The target is septation protein SpoVG from Bacteria candidate phyla.

Target sequence: MQITEVKVFPAKENGRLKAYATIVFDNSFIIRDLKIIEGNKGHFVSMPSRRRKDGTFRDIVHPLNSETRQAIEDSVIKEYHNSVESV

Starting binder: SFSAKNAMGDFLDAQIEAAKEGPISANDLQAKFDAFYADAMKKAGGDKKEARLMRRYARHFNRFARMMKKATGYVSYSDLLHFRVELFNQ

This is the structural model for those sequences.
């Protein structure tokens, strides 16, 4: 499975949630509502999740191995940085 | 000088990294926070502003940890990320 498209949509406020993202695999499968969150030394990427009645969050989708998680994170963060380079 | 916000962020970021491989025991997380909190309050020293902020973070964290214990006993990557965002957007 190859990531074939990444789009990033900046969040409207100056909080730690910086943006939302979509990714497309093999031009054939889309995942929406990934989030880019600023940490102290870098960014985290959150998978789409559902808030349960007990207050916990459960990922709707998630990578099954570290290589796939890293590929998603790297692609999303790279596109986020490209999106913030404009004047 | 000591920053409660920066220390809390570092603590949470470390837990978020650890949770990438799977949910963390809520009891283990609480124990780590208790040790962190004790150290953070020592580092705040007589700085009343930073000490007050650290106590505020502890109230929010303890409520969060208690909710996770009651719900599943575990804290996921997503749980921690949402908590981090909400904590610092106040």
């Amino acid at each position: 499975m190859q990531i074939t498209e990444v789009k990033v949509f900046p969040a409207k406020e100056n909080g730690r949630l910086k943006a939302y993202a979509t990714i497309v695999f093999d031009n054939s499968f889309i995942i929406r509502d990934l989030k880019i969150i600023e940490g102290n030394k870098g960014h985290f990427v959150s998978m789409p999740s559902r808030r349960r009645k007990d207050g916990t969050f459960r990922d709707i989708v998630h990578p099954l191995n570290s290589e796939t998680r890293q590929a998603i994170e790297d692609s999303v963060i790279k596109e986020y940085h490209n999106s913030v380079e404009s004047v | 000088s000591f920053s409660a916000k920066n220390a809390m962020g570092d603590f949470l970021d470390a837990q978020i990294e650890a949770a990438k491989e799977g949910p963390i025991s809520a009891n283990d997380l609480q124990a780590k926070f208790d040790a962190f909190y004790a150290d953070a309050m020592k580092k705040a020293g007589g700085d009343k502003k930073e000490a007050r902020l650290m106590r505020r973070y502890a109230r929010h964290f303890n409520r969060f940890a208690r909710m996770m214990k009651k719900a599943t006993g575990y804290v996921s990557y997503s749980d921690l990320l949402h908590f981090r965002v909400e904590l610092f957007n106040q």

All structures and binding outcomes here are predictions from modelled interfaces, not measurements.

## Variant 1: H82F

Compare the binder mutation H82F with the parent, meaning the best design so far: which is predicted to bind more tightly?

Result: The parent, by a wide margin. His82, in the binder's fourth helix, rests against target Phe57. Phenylalanine might seem a natural partner for that ring, but the variant cannot be placed reliably on the target. The larger ring may fit poorly, or histidine's polarity may matter.

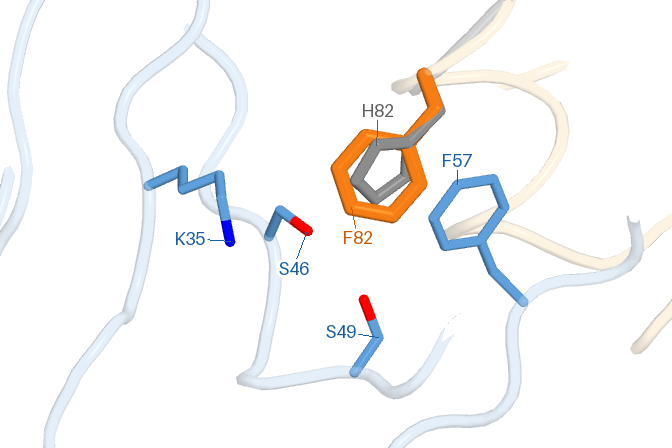
H82F overlaid on the parent's pose near target Ser46, Ser49 and Phe57, with the old side chain gray, the new one orange and target residues blue. Throughout, dashed lines are the polar contacts of just the one model drawn; some don't hold up in repeat predictions, and the text doesn't count them.

## Variant 2: E17S/L81V

Does E17S/L81V leave predicted binding unchanged?

Result: No, it goes down. In the parent, Glu17 of the first helix lies against target Phe44, while Leu81 of the fourth nestles among target Ile37, Phe44 and Ser46. The variant's position is uncertain. Both replacements are shorter and could leave Phe44 less covered, but their effects cannot be separated.

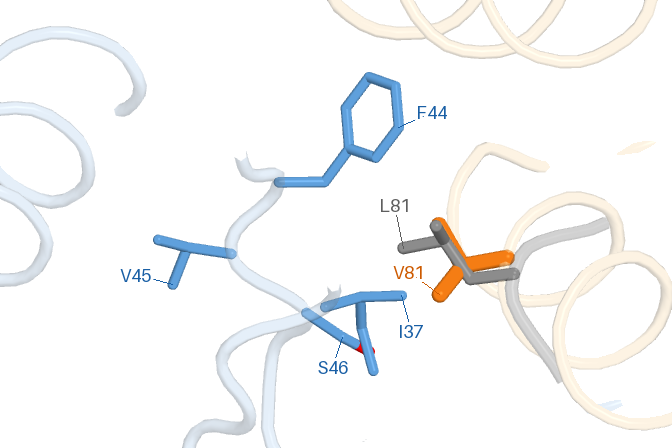
L81V with target Ile37, Phe44, Val45 and Ser46.

## Variant 3: L81Y

Does L81Y weaken or strengthen modelled binding?

Result: It weakens it sharply. No dependable binding arrangement emerges. Tyrosine puts a rigid ring and a hydroxyl where leucine meets the largely hydrophobic patch around target Ile37 and Phe44, which suggests a site particular about shape.

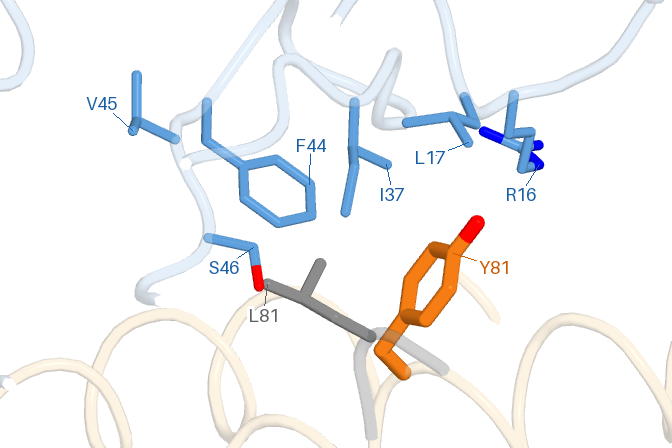
L81Y with target residues including Ile37, Phe44 and Ser46.

## Variant 4: L81R/F88E

In which direction is L81R/F88E expected to shift affinity?

Result: Steeply downward. Binder Phe88 only grazes target Arg16, and glutamate could in principle pair with that charge, but the model finds no convincing complex. Putting arginine's charge into Leu81's hydrophobic seat is a plausible cost, although F88E may also contribute.

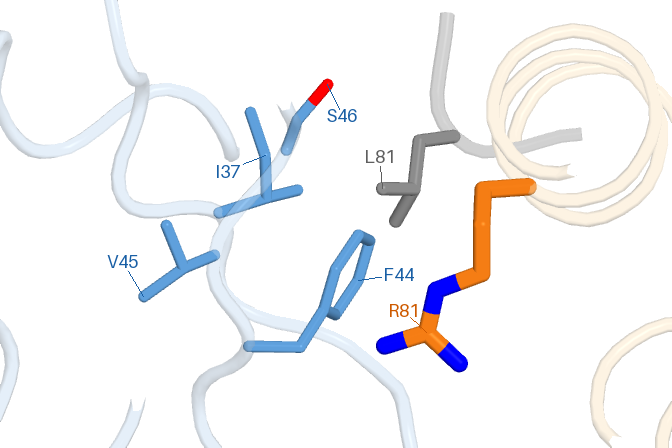
L81R with target Ile37, Phe44, Val45 and Ser46.

## Variant 5: L81F

Between L81F and the parent, which is the tighter predicted binder?

Result: The parent, by far. Phenylalanine keeps the position hydrophobic, yet this variant also lacks a reliable placement, so tyrosine's hydroxyl is unlikely to be the whole problem. Leucine's size and flexible, branched shape seem to suit the surface formed by target Ile37, Phe44 and Ser46.

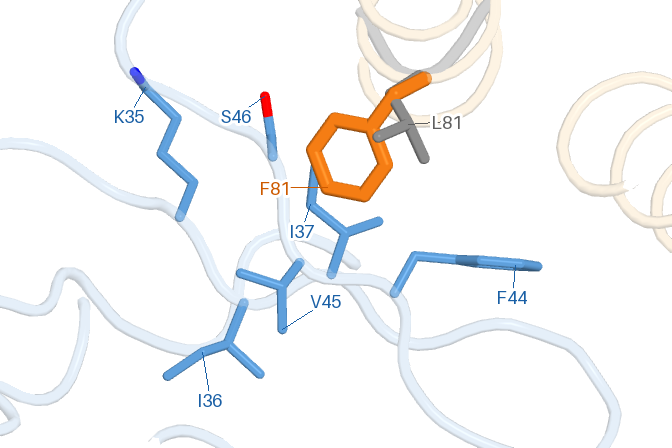
L81F overlaid on the parent's pose near target Ile37, Phe44 and Ser46.

## Variant 6: N89R

Does modelled binding stay the same with N89R?

Result: No, it falls. Asn89, near the binder's C-terminus, brushes target Gly15 and Arg16. Arginine forms a salt bridge with target Glu13, a gain that does not explain the decline. Exposed salt bridges often contribute little, and extra positive charge near target Arg16 may be unwelcome.

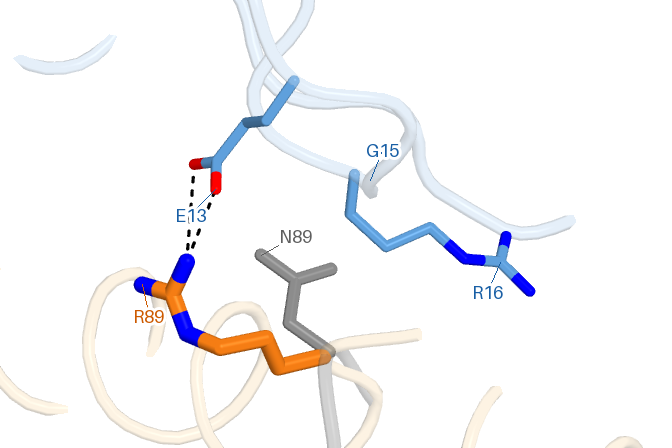
N89R with target Glu13, Gly15 and Arg16.

## Variant 7: Y77S

Is Y77S predicted to loosen or tighten binding?

Result: To loosen it greatly. Tyr77, in the binder's fourth helix, lies against target Val45 and hydrogen-bonds to its backbone. With serine, the docking becomes uncertain. It retains a hydroxyl but is probably too short to reach that strand.

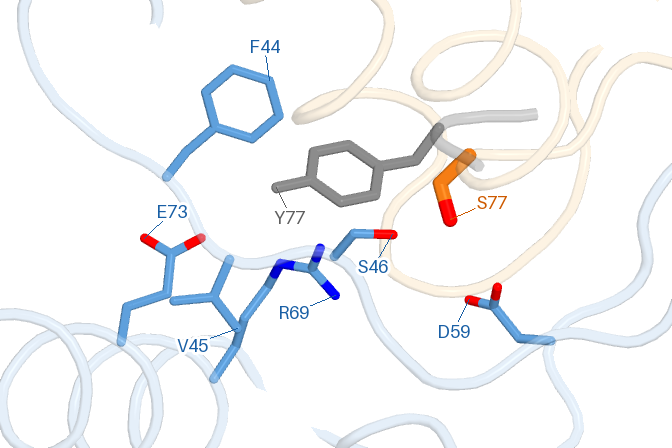
Y77S with target residues including Val45, Arg69 and Glu73.

## Variant 8: Y77R

Which way does Y77R move predicted affinity?

Result: Upward. Arginine gives up tyrosine's packing against target Val45 but keeps the backbone hydrogen bond and adds a salt bridge to target Glu73. Reach and a positive charge plausibly explain the gain.

Elsewhere, binder Ser78 settles against target Phe57, binder Lys20 loses its own bridge to Glu73, and binder Glu17 leaves target Phe44. Y77R is carried forward in the new parent.

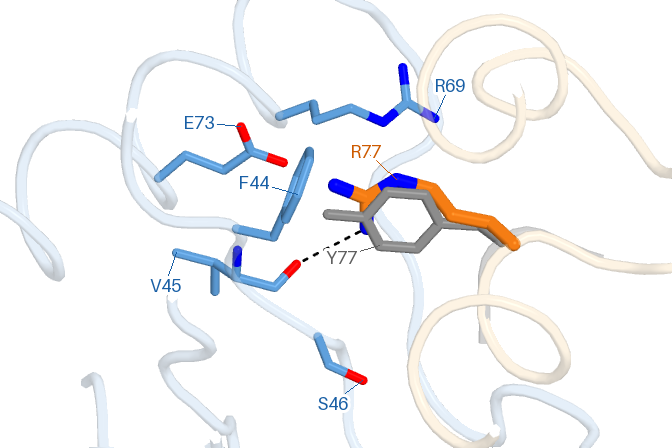
Y77R with target residues including Val45, Arg69 and Glu73.

## Variant 9: D13E/H82N

Set D13E/H82N beside the parent: which should bind more tightly in the model?

Result: The parent, by a long way. Its Asp13, in the first helix, hydrogen-bonds to the backbone of target Asn40 and touches Phe44, while its His82 meets target Phe57. The variant has no trustworthy placement. Glutamate's extra carbon could misalign the hydrogen bond, but this pair alone cannot show which mutation is responsible.

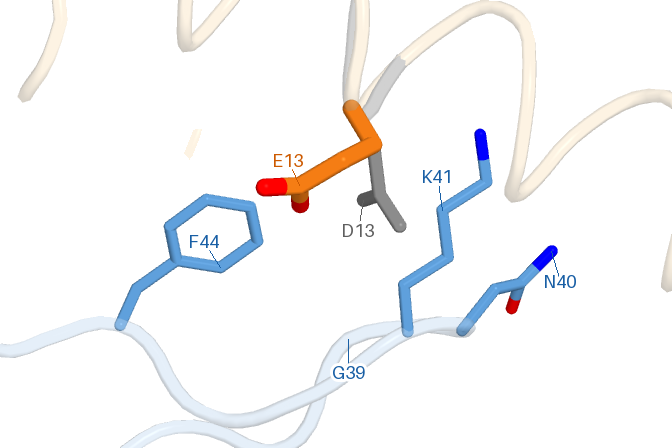
D13E overlaid on the parent's pose near target Gly39, Asn40, Lys41 and Phe44.

## Variant 10: R84K

Does R84K leave computed binding where it is?

Result: No, it drops heavily. Arg84, in the binder's fourth helix, hydrogen-bonds to target Asn40 and the backbone of Glu38 and lies against Gly39, but sits close to the like charge of target Arg16. The lysine variant finds no reliable fit. It probably keeps the repulsion while losing bonds made by arginine's broad guanidinium group.

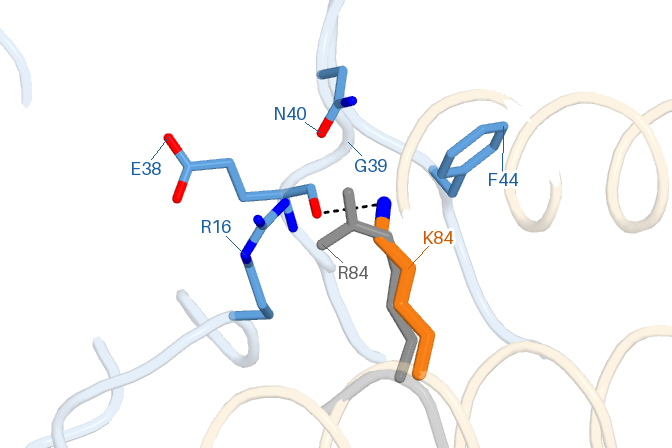
R84K with target Arg16, Glu38, Gly39, Asn40 and Phe44.

## Variant 11: G9L/A71E

Does G9L/A71E weaken or strengthen predicted binding?

Result: It weakens it severely. Binder Gly9, in the first helix, skims target Asn40, and binder Ala71, in the third, rests on target Asp54. The modelled complex becomes uncertain. Leucine could crowd the Asn40 loop and glutamate could repel Asp54; either or both may be at work.

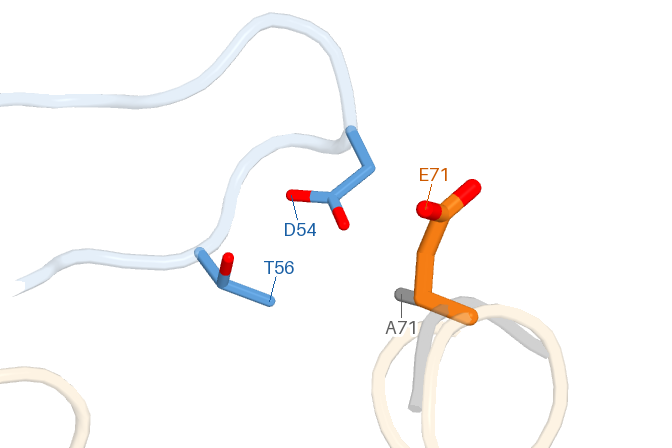
A71E overlaid on the parent's pose near target Asp54 and Thr56.

## Variant 12: D10T

Where is D10T expected to take affinity?

Result: Far downward. Asp10, in the binder's first helix, hydrogen-bonds to target Asn40, and with threonine no secure arrangement is found. Threonine may not reproduce the carboxylate's bonding geometry, and its branching near the backbone is less favorable in a helix.

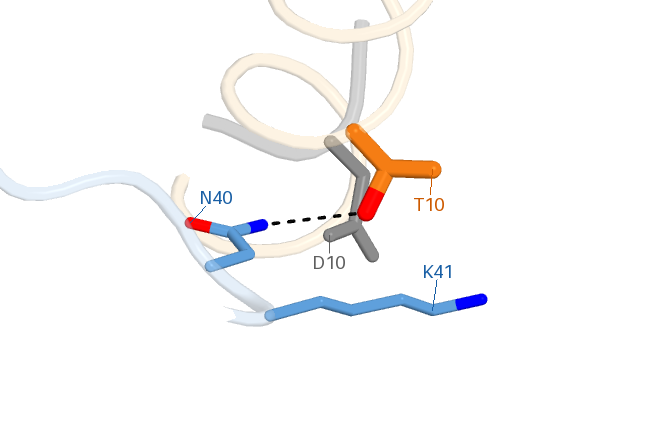
D10T with target Asn40 and Lys41.

## Variant 13: E17L

Which is predicted to hold the target more tightly, E17L or the parent?

Result: The E17L variant. Neither glutamate in this parent nor the new leucine makes a persistent contact with the target, so contacts do not explain the gain. Leucine may steady the binder's first helix or suit the neighborhood of target Phe44 better than a charge does. E17L joins Y77R in the parent.

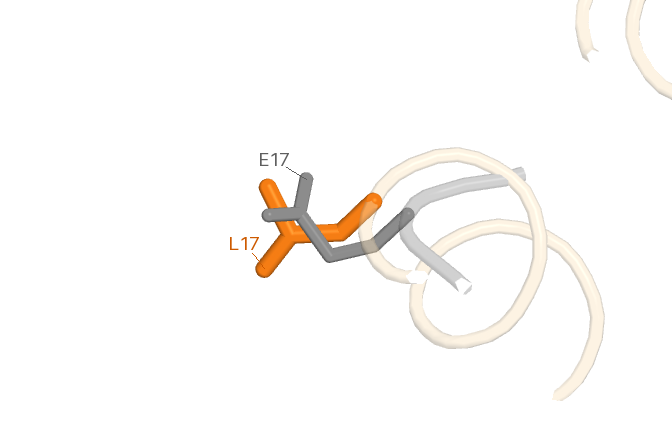
E17L, with no target residue close enough to be drawn.

## Variant 14: A44I/R84L

Is predicted binding unchanged by A44I/R84L?

Result: No, it rises substantially. Binder Leu84 gives up arginine's hydrogen bonds to target Glu38 and Asn40 and instead packs against target Arg16. Both binder positions 84 and 5 cease to place a positive charge beside that arginine. Binder Asp13 also gains packing against target Gly39 and Asn40 and a hydrogen bond to the backbone of Lys41.

Exchanging repulsion for packing is an attractive explanation, and it fits lysine's poor showing at position 84. However, A44I, in the binder's second helix and without lasting target contact before or after, could help through the fold. Both mutations pass into the parent and share the credit.

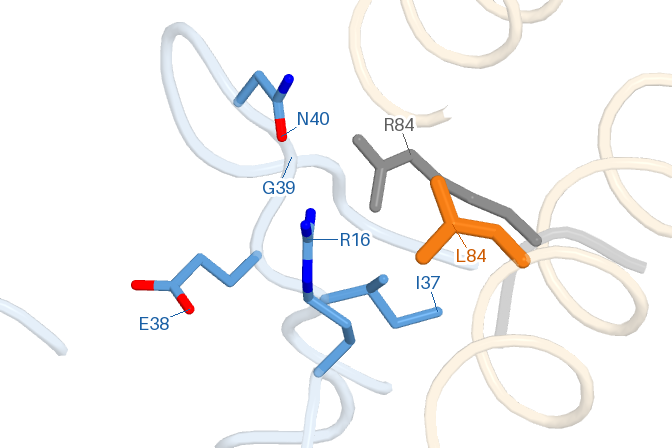
R84L with target Arg16, Ile37, Glu38, Gly39 and Asn40.

## Variant 15: L17V

Does L17V weaken or strengthen computed binding?

Result: Neither; it holds about steady. In the current parent, binder Leu17 does lie against target Phe44. The shorter valine only just reaches the ring, suggesting that close packing here is dispensable. Leucine stays.

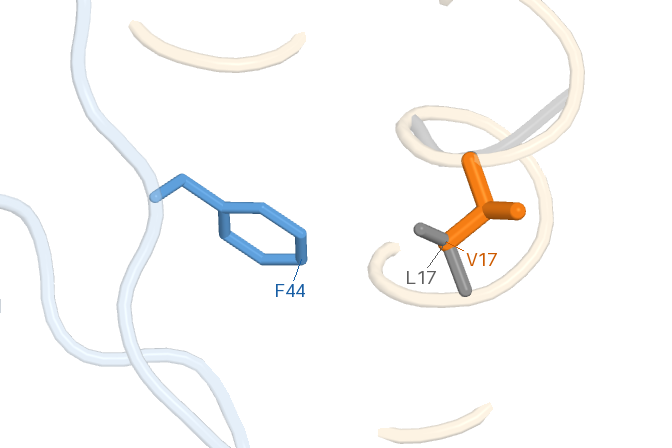
L17V with target Phe44.

## Variant 16: H82N

In which direction does H82N shift predicted affinity?

Result: Neither direction, to any clear degree. Asparagine rests on target Phe57 as histidine does, and binder Lys20 gains contact with target Arg69. A compact polar residue seems sufficient here. This points toward D13E as the trouble in the earlier pair, although the parent has since changed. His82 is retained.

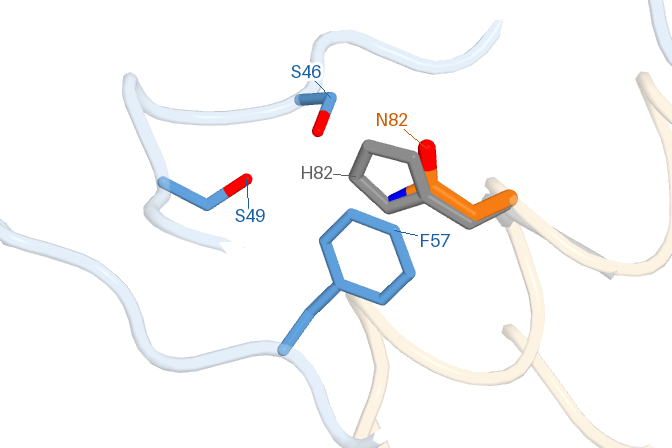
H82N with target Ser46, Ser49 and Phe57.

## Variant 17: N6D/M67L

Compare N6D/M67L with the parent: which has the stronger predicted binding?

Result: Neither; they look equivalent. In the binder's first helix, Asp6 keeps the backbone hydrogen bond to target Asn40 but loses the additional one asparagine makes. In the third helix, Leu67 covers target Gly55 as methionine does. Binder Ser76 gains a hydrogen bond to the backbone of target Phe57, perhaps offsetting the loss. Neither mutation is kept.

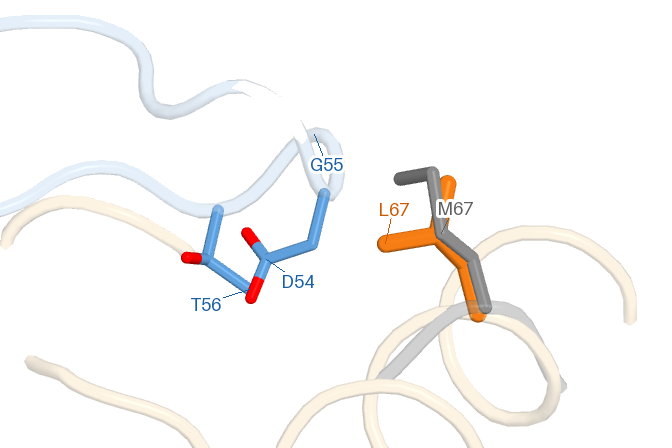
M67L with target Asp54, Gly55 and Thr56.

## Variant 18: L17I

Does L17I leave modelled binding as it is?

Result: Yes, essentially. Isoleucine preserves leucine's contact with target Phe44. Together with the valine result, this suggests that binder position 17 accepts aliphatic side chains of varied shape. The parent stands.

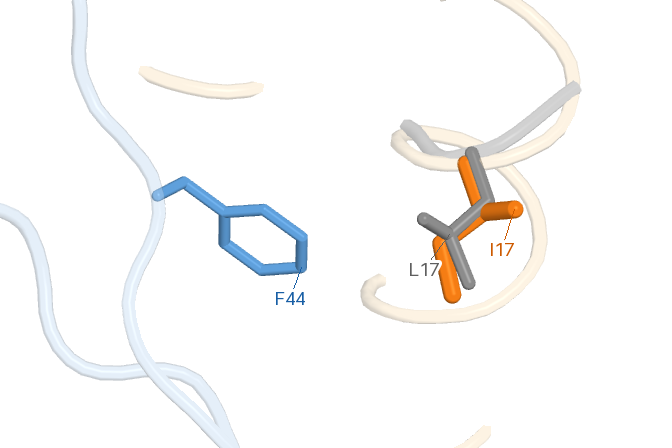
L17I with target Phe44.

## Variant 19: M67L

Does M67L alone weaken or strengthen predicted binding?

Result: Neither; it is about level. Leucine and methionine both lie against target Gly55, where a medium hydrophobic side chain appears adequate. By inference, N6D has little effect in the earlier pair either. Met67 remains.

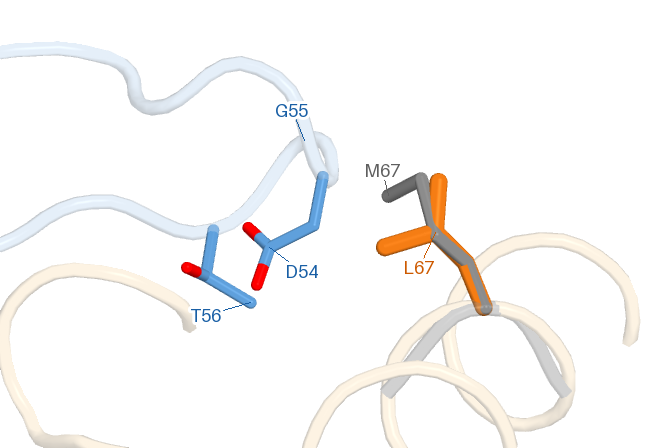
M67L with target Asp54, Gly55 and Thr56.

## The best design and the target's preferences

The best design carries E17L/A44I/Y77R/R84L. It has a confidently modelled interface and is predicted to bind far better than the starting binder.

Final binder: SFSAKNAMGDFLDAQILAAKEGPISANDLQAKFDAFYADAMKKIGGDKKEARLMRRYARHFNRFARMMKKATGYVSRSDLLHFLVELFNQ

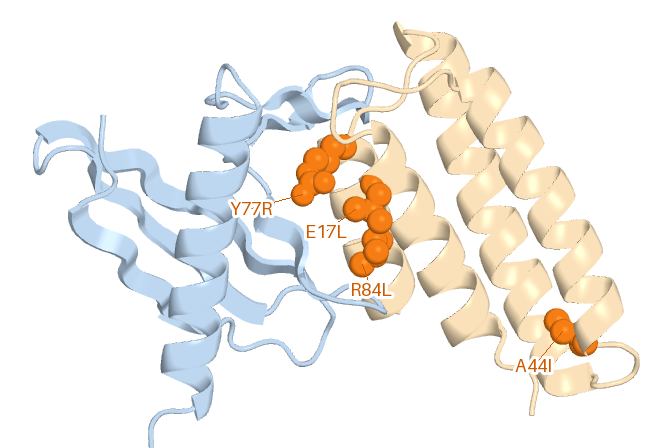
The whole final complex, with the target pale blue, the binder pale orange and the side chains that differ from the start as orange spheres.

The predictions favor an interface carried mainly by the binder's fourth and first helices. In the fourth, they favor leucine at 81 against target Ile37, Phe44 and Ser46, supported by Val85 against target Leu17 and Ile37. Position 77 wants a long hydrogen-bond donor that reaches the target's Val45 backbone, preferably arginine, which also pairs with Glu73. Position 82 accepts histidine or asparagine beside target Phe57. Leucine at 84 suits the surface of target Arg16, though its benefit is seen only together with Ile44.

In the first helix, the predictions favor keeping Asp10 and, less certainly, Asp13 to hydrogen-bond with the target's Asn40 loop. Binder Ile16 and an aliphatic residue at 17 cover target Phe44. In the third helix, methionine or leucine serves at 67.

The choices to avoid, on these predictions, are aromatic rings at binder position 81, phenylalanine at 82, a side chain as short as serine at 77, threonine at 10, and positive charge near target Arg16, as with lysine at 84 or arginine at 89.